# Designing a minibinder against a DUF3291 domain-containing protein

The target, a DUF3291 domain-containing protein from Actinomycetes: MPPLPWRTKLPASPHQEYLVMASRLPLRSHRTIPRFLGLTMSVARQLEGTSGLVGYRLLAQPMRKTFWTLSAWTDRDALDAFVRTMPHLAVMGKLRTQMGPTRFTTWMAPGSALPIAWDDAMERLRRVPAPEGPASR

The starting binder, 76 residues long: DDDDGLSPEERRKFRRNFRKFLRYLERNANDNDLVEFDIDEFARQFAGEDDDESLEDAKAAAKAIFFAFLLLAYPQ

Predicted structure:
Amino acid sequence: MPPLPWRTKLPASPHQEYLVMASRLPLRSHRTIPRFLGLTMSVARQLEGTSGLVGYRLLAQPMRKTFWTLSAWTDRDALDAFVRTMPHLAVMGKLRTQMGPTRFTTWMAPGSALPIAWDDAMERLRRVPAPEGPASR
Amino acid sequence: DDDDGLSPEERRKFRRNFRKFLRYLERNANDNDLVEFDIDEFARQFAGEDDDESLEDAKAAAKAIFFAFLLLAYPQ
Repeated sequence: MPPLPWRTKLPASPHQEYLVMASRLPLRSHRTIPRFLGLTMSVARQLEGTSGLVGYRLLAQPMRKTFWTLSAWTDRDALDAFVRTMPHLAVMGKLRTQMGPTRFTTWMAPGSALPIAWDDAMERLRRVPAPEGPASR
Repeated sequence: DDDDGLSPEERRKFRRNFRKFLRYLERNANDNDLVEFDIDEFARQFAGEDDDESLEDAKAAAKAIFFAFLLLAYPQ
């Protein structure tokens, strides 16, 4: 598979360690996507001021209604600050109830390992404990 | 509550761009139902299809889409 794009906001130093986050986001319905876009304008105004984001990628499986994210941050404080400064509230809680079972994981990686390959991220996400499944099937 | 902070104009623009986002995904997905969302490629295709959209407007929409997914993935 050819290398996929990695959107660089800050240059990475090969020997520095960065916080990588990967996630898998299944949607219950295609109708959930319009609510995402309504929310994203509040997010867009804050994105120009986002500090510590090194790079990011988004992979979609439209027929499966599933999205995968990758992002790299200078440290956990940078990621936590981003989450705290974004719009939150009842709207986010409501959107989360319209998601299927989501997973995420974080790890530290040297700058020389960026961009993270999707195969690596997906394998790490498979190791995250799944929600309890039904006993049958 | 004042949940999205958008002007009526901004809301209309993003609703229209949402439909283009879905078409971008369907147009560019390969035989395995995979498409990587490339901000520059999305913006370039958008600008070519709609005289109302500047390249920078399309890039801003693409970034907002990505960060909304990121925020939804992170537990609070």

The site spans target helices and strands. It offers nonpolar side chains such as F36, L37, L58 and F82, along with charged ones such as R7 and R57. The binder meets it mainly through its first and third helices and the loop following helix 1.

All structures here are computer models, and every effect on binding is predicted from them rather than measured. Each trial alters the current lead, the best design so far. Residues belong to the binder unless identified as the target's.

## Trial 1: N32E, D38V, D40Q, A60V

D38 touches target P5, D40 forms a salt bridge with target R7, A60 grazes target A44, and N32 has no steady partner. What happens when all four change?

The modelled interface deteriorates sharply, and the variant cannot be placed reliably. Losing the salt bridge may contribute, though no substitution is tested alone. The starting design remains the current lead.

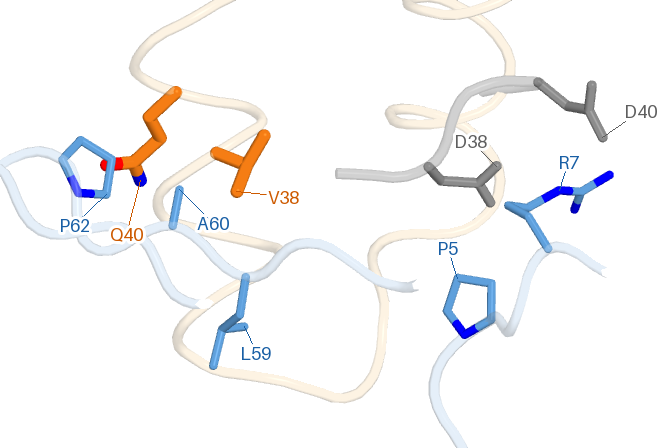
D38V and D40Q overlaid on the earlier pose, with old side chains in gray, new ones in orange and target residues, including P5 and R7, in blue. Throughout, dashed lines are the polar contacts of just the one model drawn; some don't hold up in repeat predictions, and the text doesn't count them.

## Trial 2: D38V, F66L, A73L

D38 meets target P5, while in helix 3, F66 lies against target Y56, R57, L58 and T69, and A73 against target L25. How do branched nonpolar replacements fare?

They cause a large deterioration in the modelled interface, leaving the binder's position uncertain. Leucine may cover the target strand less well than a flat ring at 66, or crowd position 73.

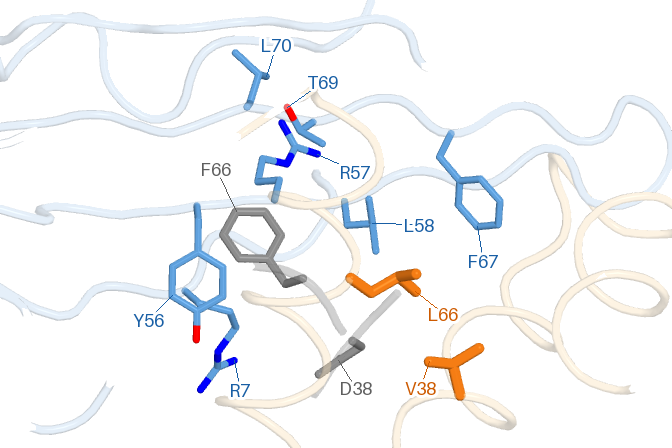
F66L and D38V overlaid on the earlier pose, near target R7, Y56, R57 and L58.

## Trial 3: D1L, F14E, I65L, Y74Q

Y74 contacts target M21, L79 and V83 and hydrogen-bonds to target D80. F14 touches target M41, I65 brushes target T40, and D1 has no stable contact. What does replacing them do?

The modelled interface deteriorates. Q74 loses target L79 and D80, E14 shifts to target G38, and L65 meets target L37. Glutamine is probably too short for tyrosine's hydrogen bond, and helix 1 also gives up contacts with target M41.

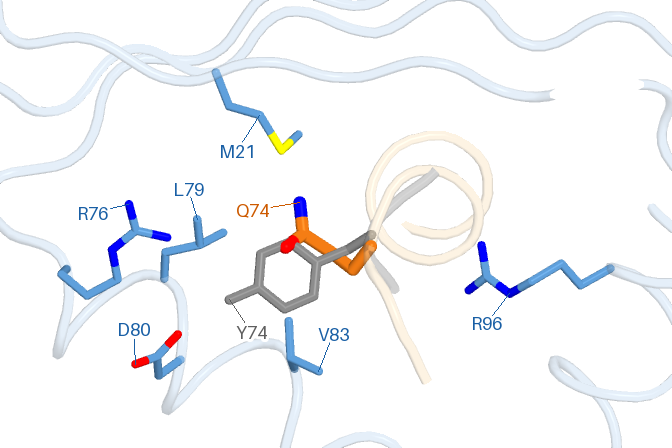
Y74Q with target M21, L79, D80 and V83.

## Trial 4: F37A, F67D, L71P

F37 pairs its backbone with target L58, binder F67 sits among residues including target L47, Y56 and F82, and L71 touches target V83, M86 and M92. What follows from alanine, aspartate and proline here?

The modelled interface deteriorates severely, with no dependable placement. Each change is a plausible cause: alanine removes packing, aspartate puts charge among nonpolar groups, and proline disrupts helices.

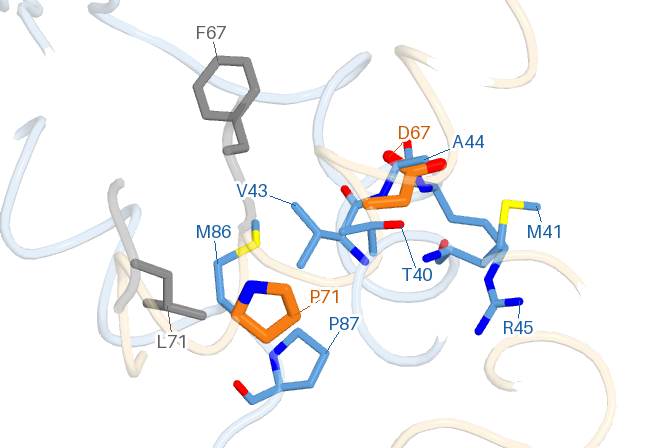
F67D and L71P overlaid on the earlier pose, near target V43, A44 and M86.

## Trial 5: F21W, E36W, F69V, L71N

E36 forms a salt bridge with target R57 and a hydrogen bond with target W118. F21 and F69 both touch target F67, and L71 lies by target V83 and M86. How does the design respond?

A steep deterioration of the modelled interface follows, and no trustworthy arrangement emerges. Likely costs include the missing charge at 36 and reduced nonpolar bulk at 69 and 71.

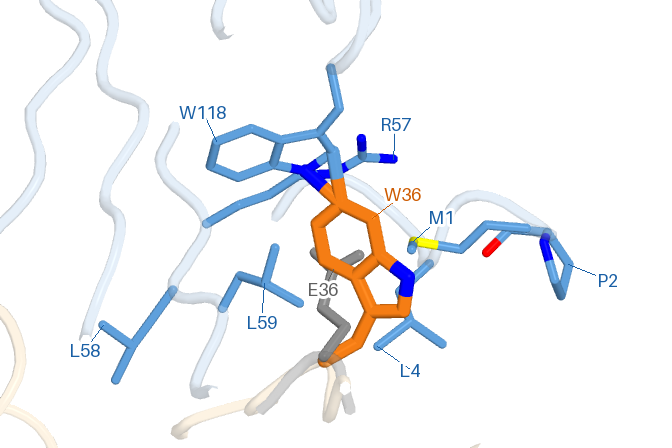
E36W with target L4, R57 and W118.

## Trial 6: L6V, L22R, E36S, F67L

L6 touches target M41, L22 skims target I33, E36 pairs with target R57, and binder F67 occupies the pocket around target L47 and F82. Where do these substitutions lead?

The modelled interface deteriorates greatly. S36 hydrogen-bonds to the backbone of target L4 but loses target R57 and W118, while L67 retains only target L47 and F82. A broken salt bridge and an underfilled pocket are reasonable suspects.

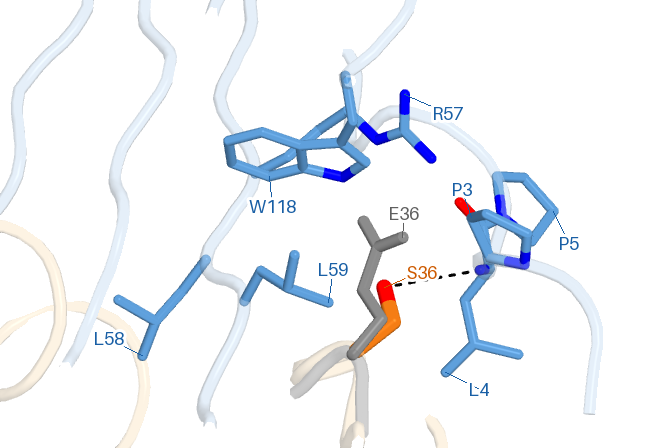
E36S with target P3, L4, R57 and W118.

## Trial 7: D33T, L34A, V35W

In the loop, D33 hydrogen-bonds to the backbone of target M63 and R64, L34 touches target L59 and Q61, and V35 pairs its backbone with target A60. What comes of rewriting this stretch?

The result is a poorer modelled interface. W35 preserves the backbone pairing, but T33 loses aspartate's hydrogen bonds and A34 loses target L59. The loop probably becomes less well anchored.

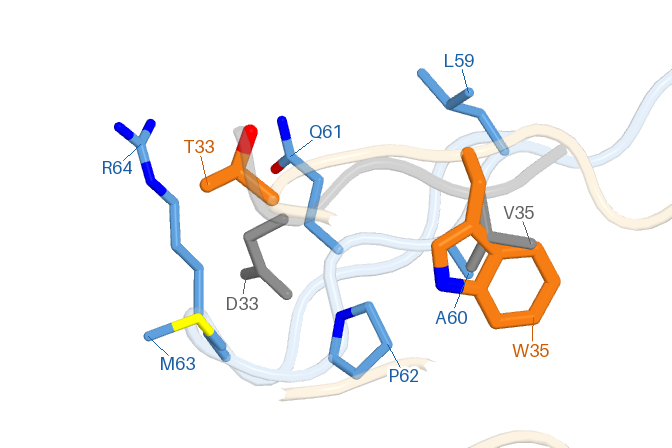
V35W and D33T beside target A60, P62, M63 and R64.

## Trial 8: F18W, D40E, A60W, F67Y

F18 touches target I33 and L37, D40 pairs with target R7, A60 grazes target A44, and binder F67 sits by target L47 and F82. What does enlarging all four do?

The modelled interface improves, and this variant becomes the current lead. W18 contacts target H30, I33 and P34, W60 covers target A44, R45 and E48, and Y67 hydrogen-bonds to target E48. E40 keeps the salt bridge. Broader aromatic coverage and the new polar bond probably help together.

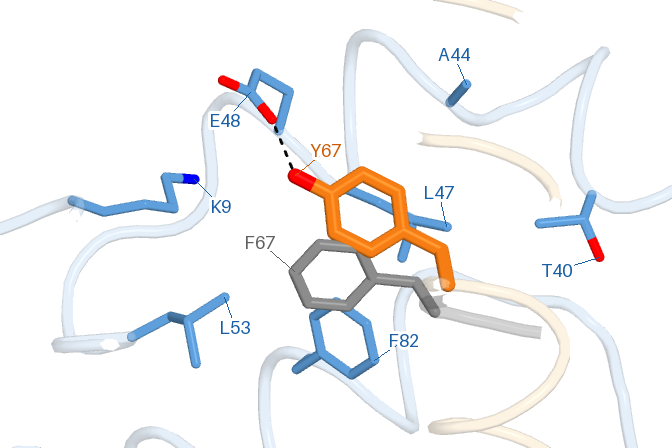
F67Y with target L47, E48 and F82.

## Trial 9: W18F, W60A, Y67F

W18 rests by target H30 and P34, while W60 and Y67 both engage target E48. What if these three revert and E40 stays?

The modelled interface deteriorates markedly. F18 returns to target I33 and L37, A60 has no steady contact, and binder F67 lacks the hydrogen bond. This suggests that the aromatic substitutions, as a group, explain the earlier gain better than D40E does. All three are retained.

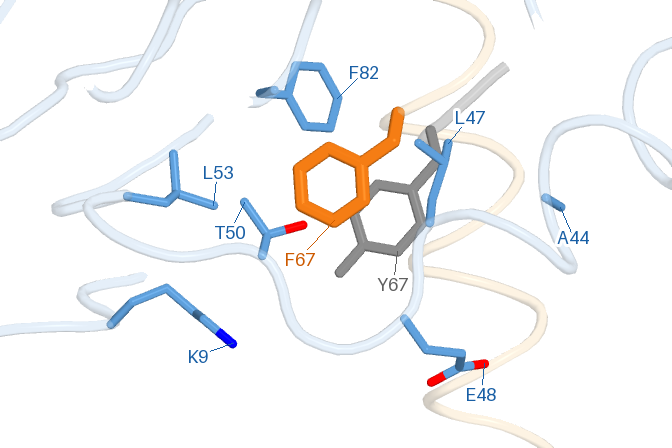
Y67F with target L47, E48, L53 and F82.

## Trial 10: L25F, A64V, P75V

Binder L25 contacts target A60, P62 and F67, A64 touches target M41, and P75 touches target F104. How do these nonpolar exchanges turn out?

They leave a far poorer modelled interface and no reliable binding geometry. Extra bulk at 25 or 64 may crowd the partners, but there are no dependable contacts to confirm this.

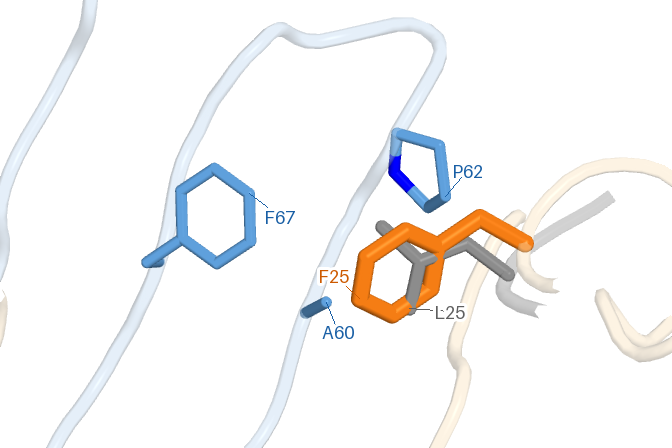
L25F with target A60, P62 and F67.

## Trial 11: D33Y, W60Y, F66L

D33 holds the target backbone at M63 and R64 and forms a salt bridge with the latter. W60 covers target A44, R45 and E48, and F66 spans target Y56 to L58. What is the effect of replacing them?

The modelled interface deteriorates heavily. Y60 stays well engaged, but Y33 keeps only a contact with target M63, and L66 only one with target Y56. The losses at 33 and 66 seem the likelier causes.

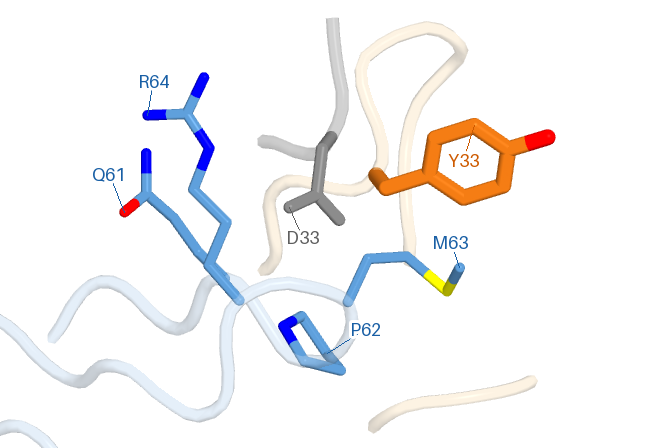
D33Y with target Q61, P62, M63 and R64.

## Trial 12: D4F, L70M, L72T, Q76G

D4 pairs with target R35, L70 touches target F82, L72 touches target F36 and L95, and Q76 skims target R96. How does this set perform?

Here the modelled interface deteriorates. F4 finds target L39 and K94, M70 adds target M21 and W73, and T72 trades target F36 for M99. These gains may not offset losing the salt bridge and Y67's hydrogen bond to target E48.

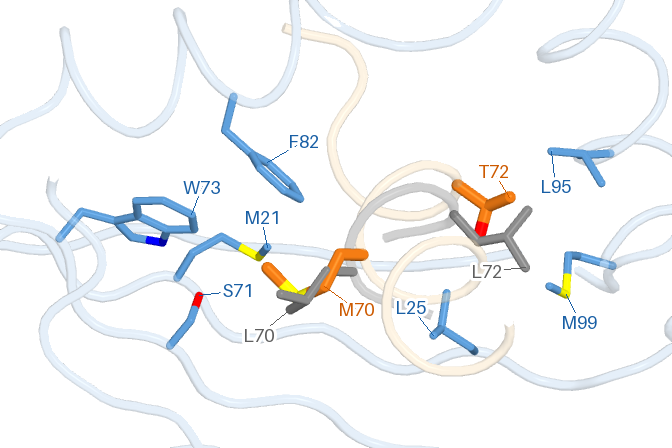
L70M and L72T with target M21, W73, F82, L95 and M99.

## Trial 13: I39Y, A64E, F69Y

I39 touches target Y56, A64 touches target M41, and F69 meets target L25, L58 and F67. What happens with larger, more polar side chains?

The modelled interface deteriorates, although Y39 adds target R7 and Y69 keeps its partners. E64 makes only glancing contact, and the salt bridges to target R7 and R35 disappear. Y39 may displace E40 from its partner.

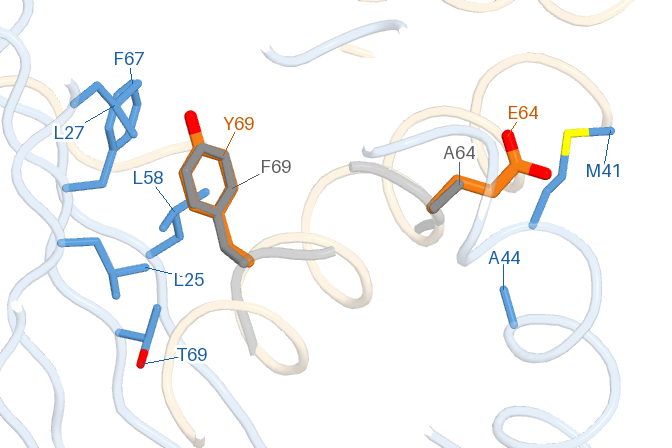
F69Y and A64E with target L25, M41, L58 and F67.

## Trial 14: F14A, A68L, L72M

F14 touches target G38 and M41, A68 faces target F36 and T40, and L72 meets target F36 and L95. What does redistributing this bulk do?

It improves the modelled interface, and all three substitutions enter the current lead. L68 adds target L37, M72 reaches target L25, L95 and M99, and A14 makes only light contact. Trimming helix 1 while filling out helix 3 may let both settle around the target helix.

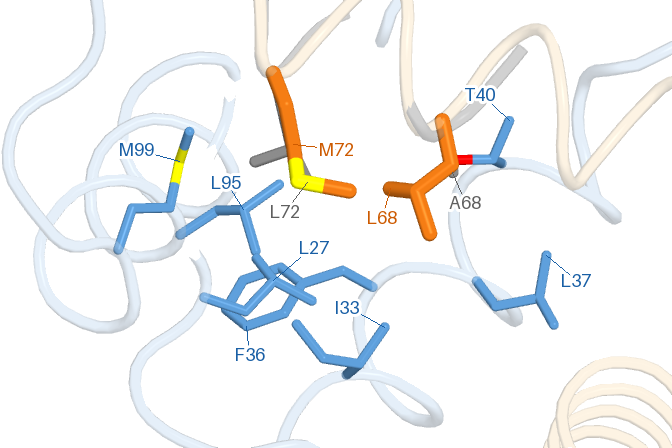
L72M and A68L with target F36, L37, T40, L95 and M99.

## Trial 15: L6A, I39L, A64S, F66H

L6 contacts target G38 and L39, I39 target R7 and Y56, and A64 target T40 and M41. F66 spans target Y56 to L58. Which way does the design move?

The modelled interface is essentially unchanged, so the current lead stays. Each new residue makes fewer contacts, but H66 still reaches target Y56 and L58. Its flat ring may stand in for phenylalanine better than leucine does.

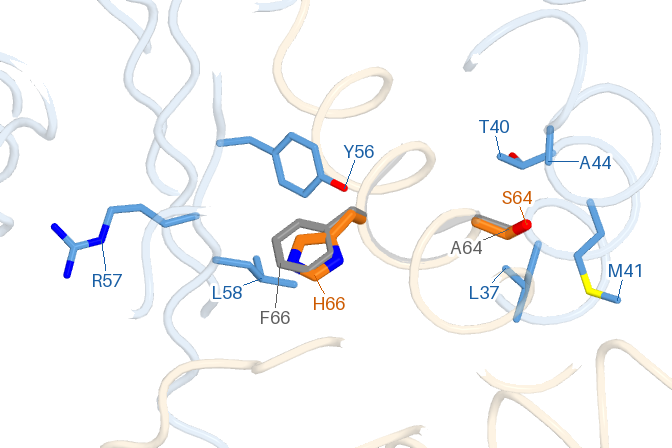
A64S and F66H with target T40, M41, Y56 and L58.

## Trial 16: D1N, L22V, N32P, E40T

D1 makes a backbone hydrogen bond to target R35, and E40 pairs with target R7. L22 and N32 brush target H30 and R64, respectively. What results from changing them?

A deterioration in the modelled interface results. N1, V22 and P32 lack steady partners, and T40 hardly reaches target R7. That lost salt bridge probably matters, and proline may distort the loop, where D33 loses its own bridge to target R64.

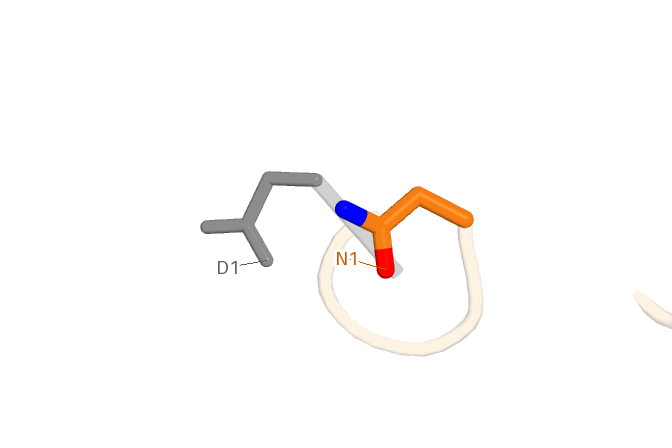
D1N with the old binder overlaid on the new pose and no target residue near enough to draw.

## Trial 17: L25I, L34E, F66H, P75L

Binder L25 meets target A60, P62 and F67, and L34 meets target L59 and Q61. F66 lies along target Y56 to L58, and P75 touches target F104. How does this combination fare?

The modelled interface improves, making this the current lead. I25 keeps the same partners, E34 retains target L59, H66 contacts target Y56 and R57, and L75 meets target M92. That new nonpolar contact may help, as may N32's regained backbone bond to target R64, but no substitution is isolated.

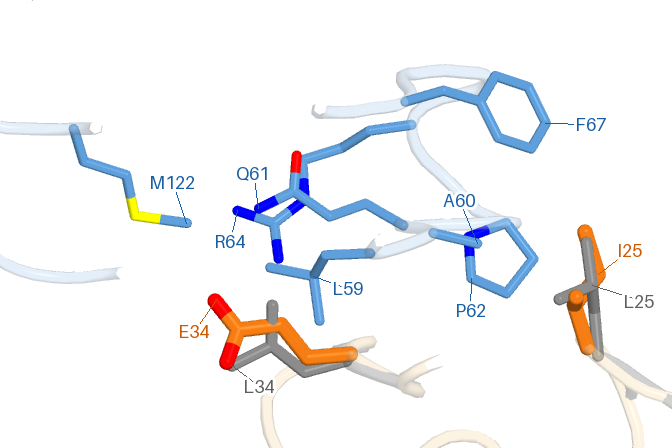
L25I and L34E with target L59, A60, P62 and F67.

## Trial 18: A14S, F21W, E34S, W60R

A14 lightly contacts the target helix around L37, F21 touches target L58 and F67, E34 touches target L59, and W60 covers target A44, R45 and E48. What do their replacements bring?

The modelled interface deteriorates. S14 gains a hydrogen bond to the backbone of target P34, but W21 loses target L58, S34 makes only faint contact, and R60 has no steady partner. Removing tryptophan's broad face at 60 is a likely cost.

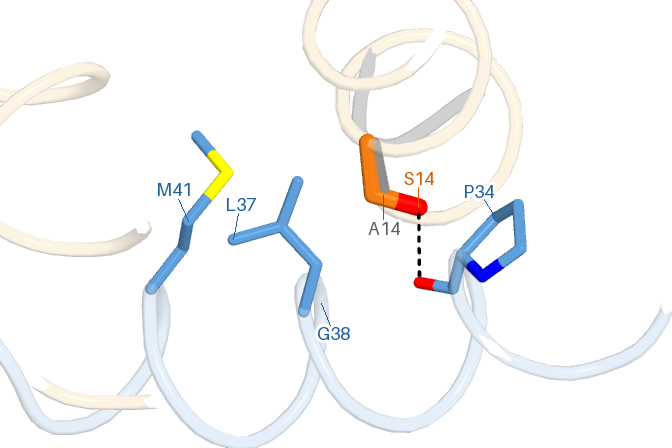
A14S with target P34, L37, G38 and M41.

## Trial 19: D3E, I25T, E26R, I39V

I25 contacts target A60, P62 and F67, and I39 contacts target R7 and Y56. E26 grazes target P62, while D3 has no stable partner. How does the design take these changes?

The modelled interface holds about level, and the current lead is kept. T25 loses target F67, V39 loses target Y56, and E3 and R26 only skim the surface. The lost contacts may be minor, or offset by W18 reaching target L27.

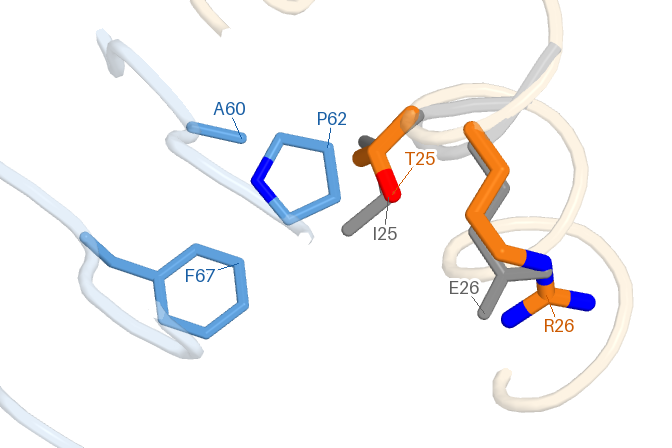
I25T and E26R with target A60, P62 and F67.

## The final design

The best design overall comes from trial 17: DDDDGLSPEERRKARRNWRKFLRYIERNANDNDEVEFDIEEFARQFAGEDDDESLEDAKWAAKAIHYLFLLMAYLQ

It carries F14A, F18W, L25I, L34E, D40E, A60W, F66H, F67Y, A68L, L72M and P75L. Its modelled interface is greatly improved over the start and is predicted with confidence.

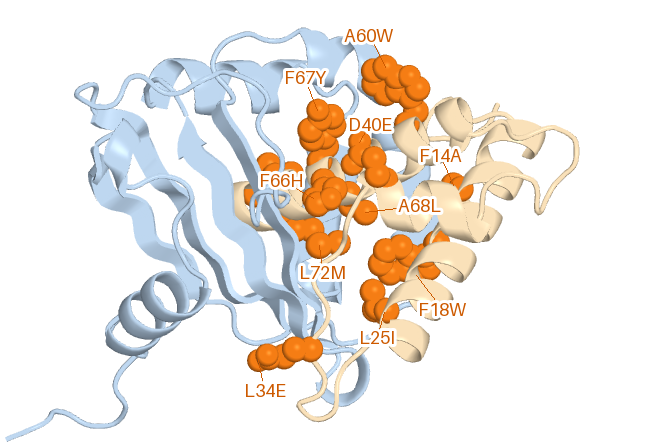
The final complex, with the target in pale blue, the binder in pale orange and side chains that differ from the start as orange spheres.

## What this target wants from a binder

Against the target's helices, the predictions favor large aromatics: W18 by target I33 and P34, W60 over target A44 and R45, and Y67 hydrogen-bonded to target E48. They also favor nonpolar side chains at 68, 69, 71, 72 and 75, a flat ring at 66, and Y74 reaching target D80.

Along the target's strands, the favored designs pair the backbones of V35 and F37 with target A60 and L58. Acidic side chains flank this pairing, with D33, E36 and E40 meeting target R64, R57 and R7, respectively.

The predictions disfavor variants that remove those acids, replace W60, put leucine at 66, enlarge position 64 beyond serine, or bring aspartate or proline into the nonpolar face of helix 3. Because the substitutions come in groups, each single-position preference remains an inference.